The target is a probable nicotinate-nucleotide adenylyltransferase, a member of an enzyme family involved in making NAD. The site lies mostly toward its C-terminal end, where a long loop runs beside short stretches of helix and strand. The binder is a 63-residue minibinder.

Target sequence: MKASDAGTRDPGPGSREGQGDRQRAHSDQLAQASPASSSSGSQEQQHSHPDHVADPGSSGSRIPNPDSQLHLYYGGTFDPIHLGHLAIACAARDELGACVQLVPAADPPHRPAPGATAAQRAQMLQLALANSPGLQLDTRELQRAAQCDAPSYTVDTLRELRAELGPAAPIAWLLGADAFVGLHHWHRWEALFGLAHFVVAARPGTPLALADAPQLAAMVRGRWVARADELVSAPAGRLYLLHQPLRGESASAVRSRIATGAQWQRLVPPPVAAMIQREGLYRSVRPAT

Starting binder sequence: MEIERRWNERGIEFRVRAEYDPRSRRLEPINVFAIIGETVLPFSEPRSALEFIRARIEWVRRQ

Backbone model:
């Protein structure tokens, strides 16, 4: 069984991106408010030629601030959401001082759904995020797919976000290294760098030298930044490598363990485990590819 | 020919590697890498890779 995940984002750390070719308006998004709203007055003492109101390198708080300038989205299939996803989202929230919007991928129109339906994956995300300050669910891709029976591409989501937030707002797309190394296979992948930054979560066994992807290597060479404040100083086009410890959890491993009767509950939040058992999800899992 | 600088901070190895064509009269490298443990990132210029690695080391020190 190969490449069934290539057309659908696997939300394990570093999942590959799915494909779509239409956009949809979102109207009734069920957004979750962050309970960790705090306006921090702390400013780094660093001063550039602009006055003291500039924020480069100056965010002193890792707790999300509702006035944060960075708009951070974490795309994936989340089939299911697991503790590795949450650890990565929390690390990004803390390092970048921004709320994280988890964006579940739609079901592909020409293939069987991933192990759980889009509705079930969204419900598991809602359960996982209920007690997670600064992490929110954004169902825009699912709503777009429900209104149009066509594949949804990340470029469409980013164009929609850019139109909503304006040309100057810093937007970042968080993904794992295994999805990132295949970015040049994404629909209109070169355009993505004009729409958003990328925040990359490294993953065991996935090199980022990009030896097998020379087009991507050339695109990224001048874009890596070392400090989080460099993402807020431009709207798009930069790359940030998360500092977080490597996470080995994967959605395919969770699905495989459920199907074979191995221990899996410790890999997901308890409310998600309860839903998986209640609805009998993943009992028959195709081999991972 | 390659030139490589190394650092070790709290058990993490950091490196900047620049590869040069020894026949070239220009001093520009043909490859530049910033390396954090097993993670290898391509860069265009050694100065940018050095600044990147120094900032990463500083972050580790503050933790």
């Amino acid at each position: 069984m190969k490449a069934s995940d290539a057309g659908t984002r696997d939300p394990g750390p570093g999942s590959r991106e799915g494909q779509g070719d239409r956009q949809r308006a979102h109207s009734d998004q069920l957004a979750q408010a962050s309970p960790a709203s705090s306006s921090s007055g702390s400013q780094e003492q660093q001063h550039s030629h602009p006055d003291h109101v500039a924020d480069p390198g100056s965010s002193g708080s890792r707790i999300p601030n509702p006035d944060s300038q960075l708009h951070l989205y974490y795309g994936g299939t989340f089939d299911p959401i697991h503790l590795g996803h949450l650890a990565i989202a929390c690390a990004a929230r803390d390092e970048l001082g921004a709320c994280v919007q988890l964006v579940p991928a739609a079901d592909p129109p020409h293939r069987p759904a991933p192990g759980a339906t889009a509705a079930q994956r969204a419900q598991m995300l809602q359960l996982a995020l209920a007690n997670s300050p600064g992490l929110q669910l954004d169902t825009r891709e699912l709503q777009r797919a429900a209104q149009c029976d066509a594949p949804s591409y990340t470029v469409d989501t980013l164009r929609e976000l850019r139109a909503e937030l304006g040309p100057a707002a810093p937007i970042a797309w968080l993904l794992g290294a295994d999805a990132f190394v295949g970015l040049h296979h994404w629909h209109r992948w070169e355009a993505l760098f004009g729409l958003a930054h990328f925040v990359v979560a490294a993953r065991p066994g996935t090199p980022l030298a990009l030896a097998d992807a020379p087009q991507l290597a050339a695109m990224v060479r001048g874009r890596w930044v070392a400090r989080a404040d460099e993402l807020v100083s431009a709207p798009a086009g930069r790359l940030y490598l998360l500092h977080q410890p490597l996470r080995g959890e994967s959605a395919s491993a969770v699905r495989s363990r459920i199907a074979t009767g191995a221990q899996w509950q410790r890999l997901v939040p308890p409310p998600v485990a309860a839903m998986i058992q209640r609805e009998g999800l993943y009992r028959s899992v195709r081999p991972a590819t | 020919m390659e030139i490589e600088r190394r650092w070790n901070e709290r058990g993490i190895e950091f490196r900047v590697r620049a590869e040069y064509d020894p026949r070239s009269r220009r001093l520009e490298p043909i490859n530049v890498f910033a390396i954090i443990g097993e993670t290898v990132l391509p860069f265009s210029e050694p100065r940018s890779a050095l600044e990147f690695i120094r900032a990463r080391i500083e972050w580790v020190r503050r933790q």

All structures and effects on binding described here come from computational prediction, and none has been measured.

At the start, the binder's fourth strand lies along the target loop around L208 and A209, and binder residues L41, F43 and F52 gather at target W224. The binder's helix reaches target L241, H243 and E95 through R56 and W59. Each mutant is made from, and compared with, the best design so far, called the parent.

The R56Q mutant is predicted to associate with the target less readily than the parent. On the binder's helix, R56 hydrogen-bonds to the backbone of target L241 and to H243, and rests against both. Glutamine is shorter and uncharged, so it may be unable to reproduce that arrangement, but the mutant has no reliable modelled placement to confirm this.

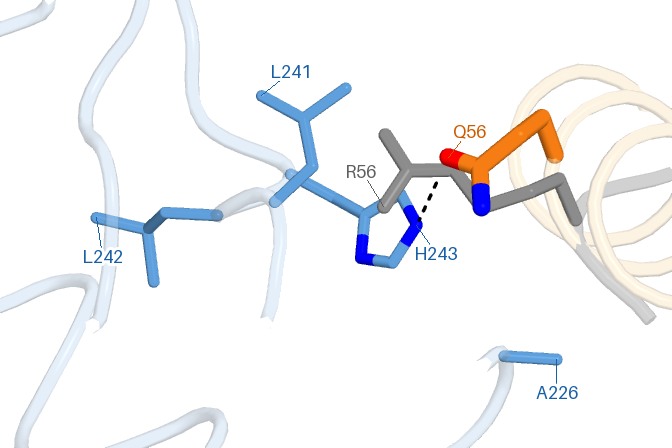
R56Q near target A226, L241, L242 and H243, with the old side chain in gray, the new one in orange and target residues in blue. Each close-up shows one of several predicted models, with close polar atoms joined by dashes; only those that persist from model to model count as bonds in the text.

The E38K mutant is expected to gain affinity. In the parent, this binder loop position makes no lasting contact with the target, whereas lysine grazes target P207 and the binder settles a little differently. So light a contact hardly explains the gain, and the charge reversal or the repositioning may matter more. K38 is carried forward.

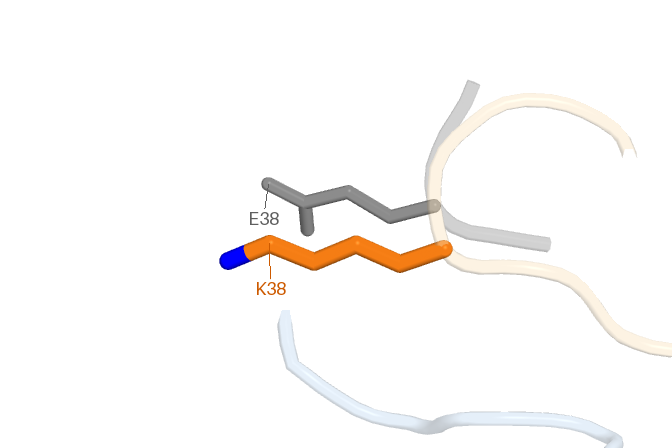
E38K in close-up, with no target residue near enough to be drawn.

The binder bearing T39I is modelled as engaging the target more tightly than the parent does. On the fourth strand, T39 lies against target L208, while isoleucine meets A202 and L241 as the binder moves. It keeps the branched shape that suits a strand and replaces a hydroxyl with more hydrocarbon, which plausibly fits these nonpolar neighbours better. The parent is now E38K+T39I.

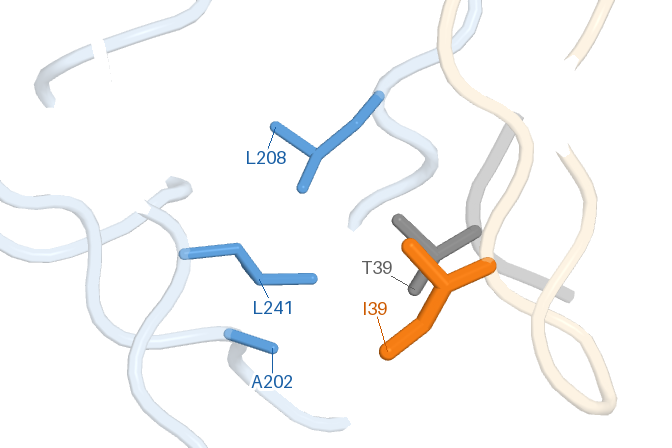
T39I with target A202, L208 and L241.

For W59T, the predicted association is much weaker than the parent's. Tryptophan on the binder's helix leans on target H243. Threonine still reaches that histidine, though with the binder displaced. A small side chain probably cannot replace the broad face of the indole ring, and threonine is also less suited to a helix.

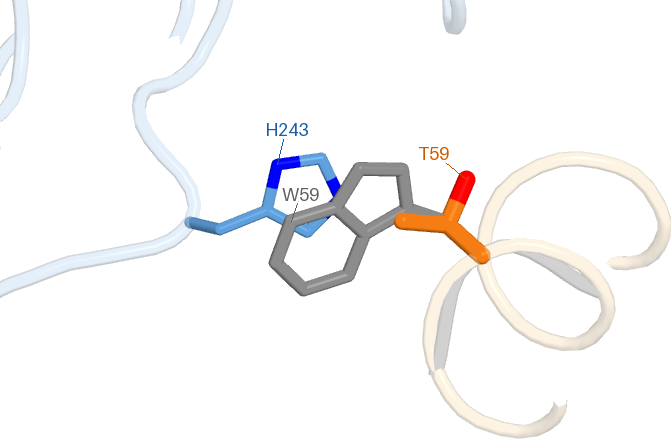
W59T beside target H243, with the old binder laid onto the new pose.

The N31A mutant is expected to keep roughly the parent's affinity. N31, on the binder's third strand, only brushes target R221, and alanine makes no consistent contact. That marginal interaction appears to contribute little, and the parent stays unchanged.

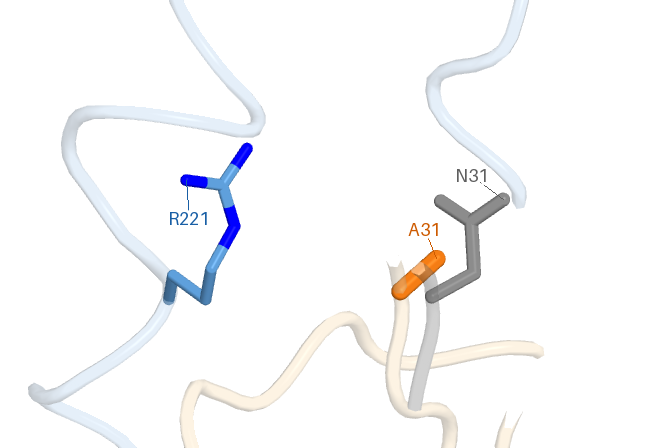
N31A beside target R221.

With V40L, the binder is predicted to hold the target less tightly than the parent does. Both valine and leucine sit against target A209 and share a backbone hydrogen bond with it, so the contacts do not explain the loss. Valine's stronger preference for a strand conformation is one possibility.

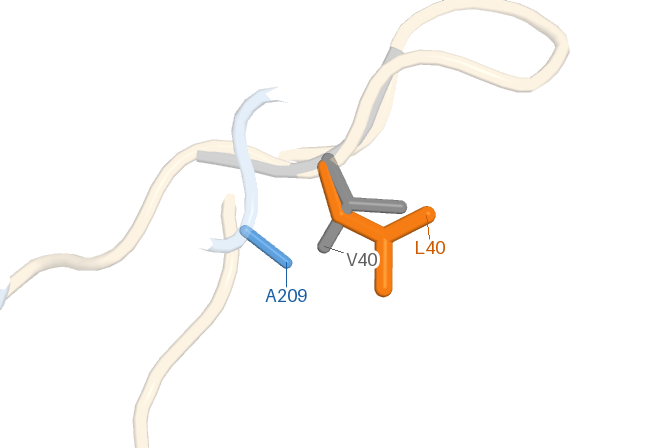
V40L beside target A209.

The R56S mutant is computed to associate far less readily than the parent. Serine is probably too short to span the distance that arginine covers to target L241 and H243, even though it can form hydrogen bonds. The model cannot dock this mutant with any certainty.

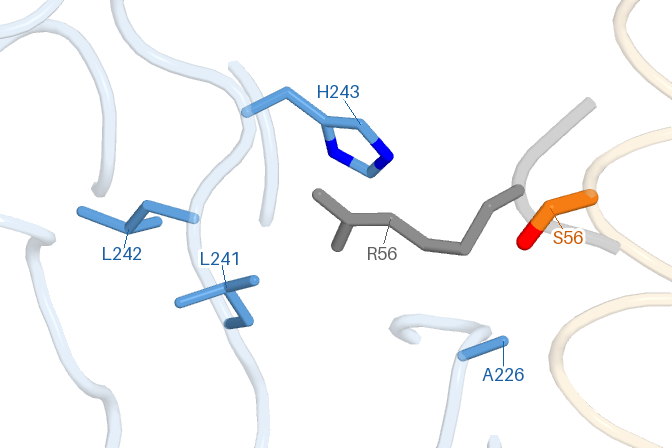
R56S laid onto the earlier design's pose, with target A226, L241, L242 and H243.

The L41M mutant is predicted to lose much of its affinity. L41, on the binder's fourth strand, nestles against target L208 and W224, and with methionine no dependable complex emerges. Methionine is also nonpolar but is unbranched and more flexible, which suggests that the position needs a particular shape as well as hydrophobicity.

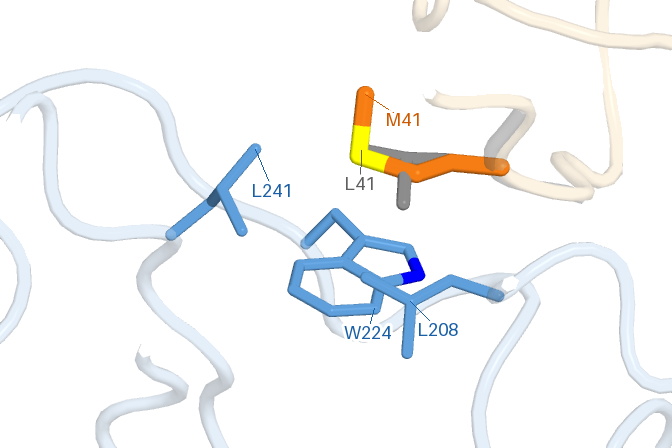
L41M laid onto the earlier design's pose, with target L208, W224 and L241.

The binder bearing L41F is expected to engage the target far less tightly than the parent does. Its placement is again uncertain. An aromatic ring might seem a natural partner for target W224, but phenylalanine is larger and flatter than leucine and may not fit the space beside L208.

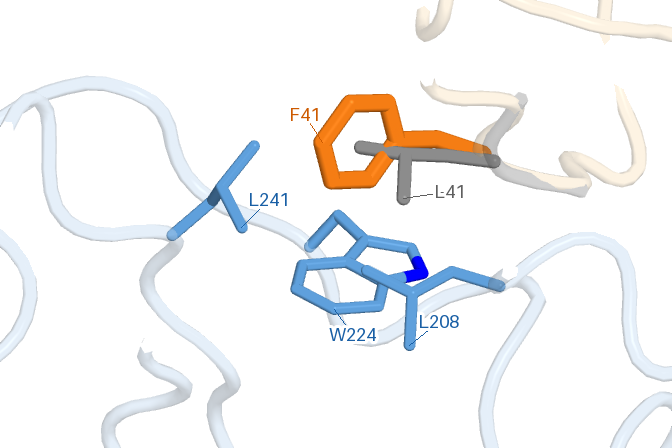
L41F laid onto the earlier design's pose, with target L208, W224 and L241.

Modelled association of the R56L mutant falls far below the parent's. Leucine offers nonpolar surface, but its side chain can make neither of arginine's hydrogen bonds to target L241 and H243, and no convincing docking results. Hydrophobic contact alone seems insufficient here.

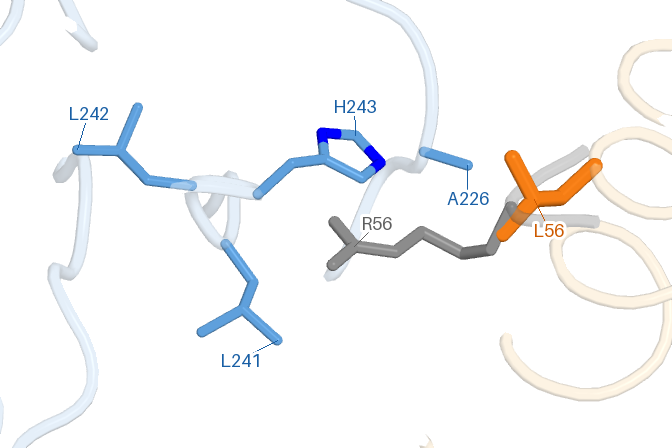
R56L laid onto the earlier design's pose, with target A226, L241, L242 and H243.

The L41E mutant is expected to lose affinity sharply. In leucine's place, glutamate would put a charge against target L208 and W224, where shedding its water is likely to be costly. As with methionine and phenylalanine, the model finds no trustworthy arrangement.

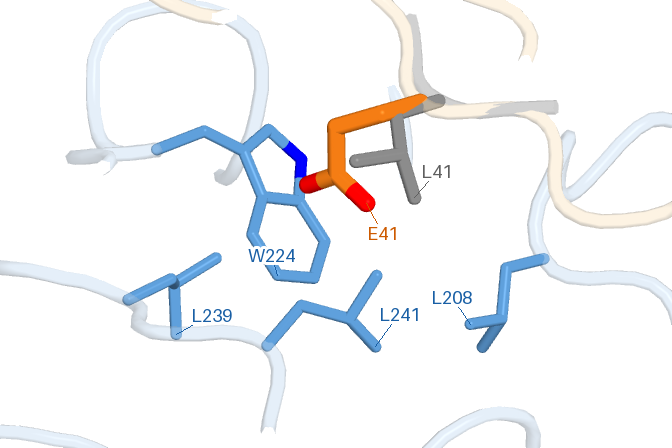
L41E laid onto the earlier design's pose, with target L208, W224, L239 and L241.

The binder bearing R56E is predicted to engage the target more tightly than the parent does. Glutamate keeps a hydrogen bond to target H243 but gives up arginine's contacts with L241, and the interface reorganises elsewhere. Binder I12 and I36 now meet target P204, and K38 forms a backbone hydrogen bond with it. Meanwhile, binder V40 loses its backbone bond to A209, and L41 leaves L208.

The gain may therefore owe as much to this new seating as to the local bond. Since arginine and glutamate both work while glutamine, serine and leucine fare worse, a long, charged side chain able to bond with H243 may be what counts, although the charge can be of either sign. E56 is carried forward.

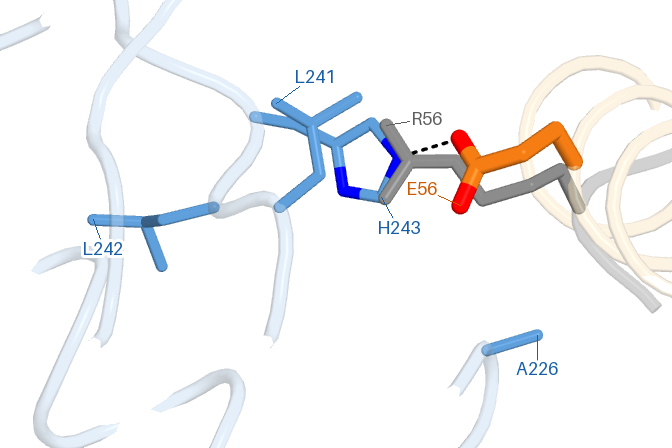
R56E with target A226, L241, L242 and H243.

The F43I mutant is computed to associate much less readily than the parent. F43, in the loop after the binder's fourth strand, lies against target W224, and the isoleucine version cannot be placed reliably. Isoleucine is still hydrophobic, so the ring's reach or its aromatic contact with the tryptophan is probably what is missing.

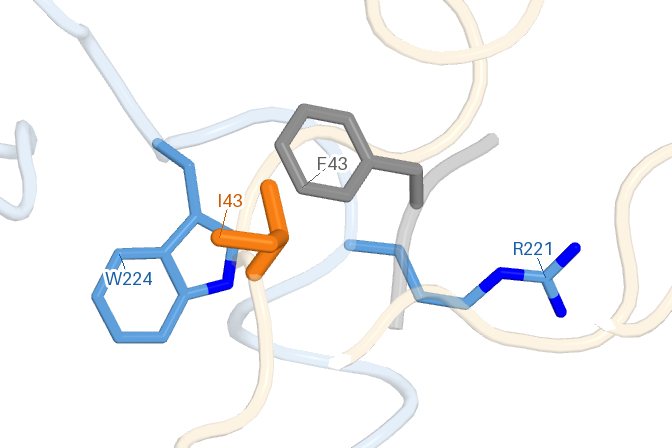
F43I laid onto the earlier design's pose, with target R221 and W224.

The P42L mutant is predicted to suffer a large loss of affinity. In the parent, proline on the fourth strand fits against target L210, A217 and V220. Of these, leucine retains only A217, the binder shifts, and binder W59 comes away from target E95. Proline's compact ring and constrained backbone likely help seat this whole segment.

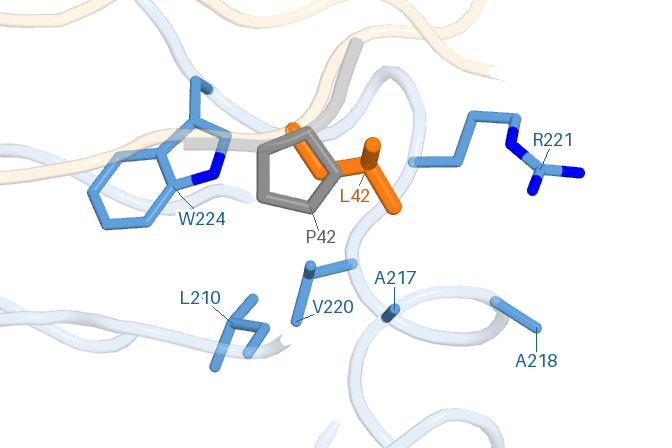
P42L with target L210, A217, A218, V220, R221 and W224.

The best design overall is E38K+T39I+R56E. It is predicted to bind far better than the starting design, and its interface is modelled with confidence.

Final binder sequence: MEIERRWNERGIEFRVRAEYDPRSRRLEPINVFAIIGKIVLPFSEPRSALEFIRAEIEWVRRQ

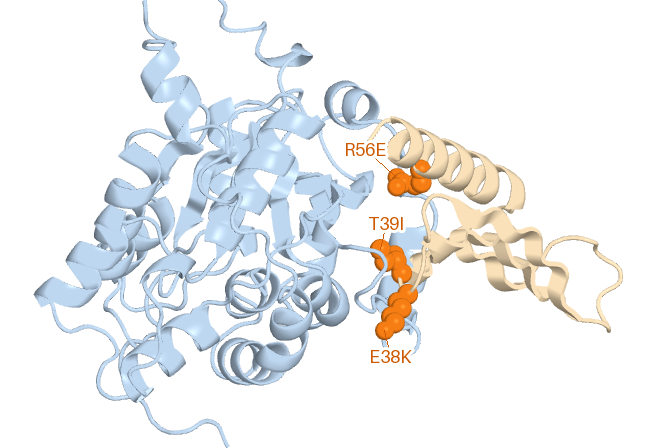
The final complex, with the target in pale blue, the binder in pale orange and the side chains that differ from the start as orange spheres.

The predictions favor a binder that follows the target's P204 to L208 loop with backbone hydrogen bonds, made here by K38 and V40, with binder S44 adding a backbone bond to target R221. Along this stretch they prefer lysine to glutamate at binder position 38, nonpolar isoleucine at 39 and valine at 40. Target W224 is best met by leucine at 41 and phenylalanine at 43, with the untested F52 alongside, while the patch of target L210, A217 and V220 suits a compact proline at 42. At target H243, the modelled preference is for glutamate at binder position 56, ahead of arginine, and a large aromatic side chain at 59. Position 31 appears tolerant of alanine.

The predictions argue against uncharged replacements at 56, a small side chain at 59, and added bulk or charge at 41. Even swaps of one hydrophobic residue for another at 40 to 43 lower predicted binding, so this surface appears to select closely for shape.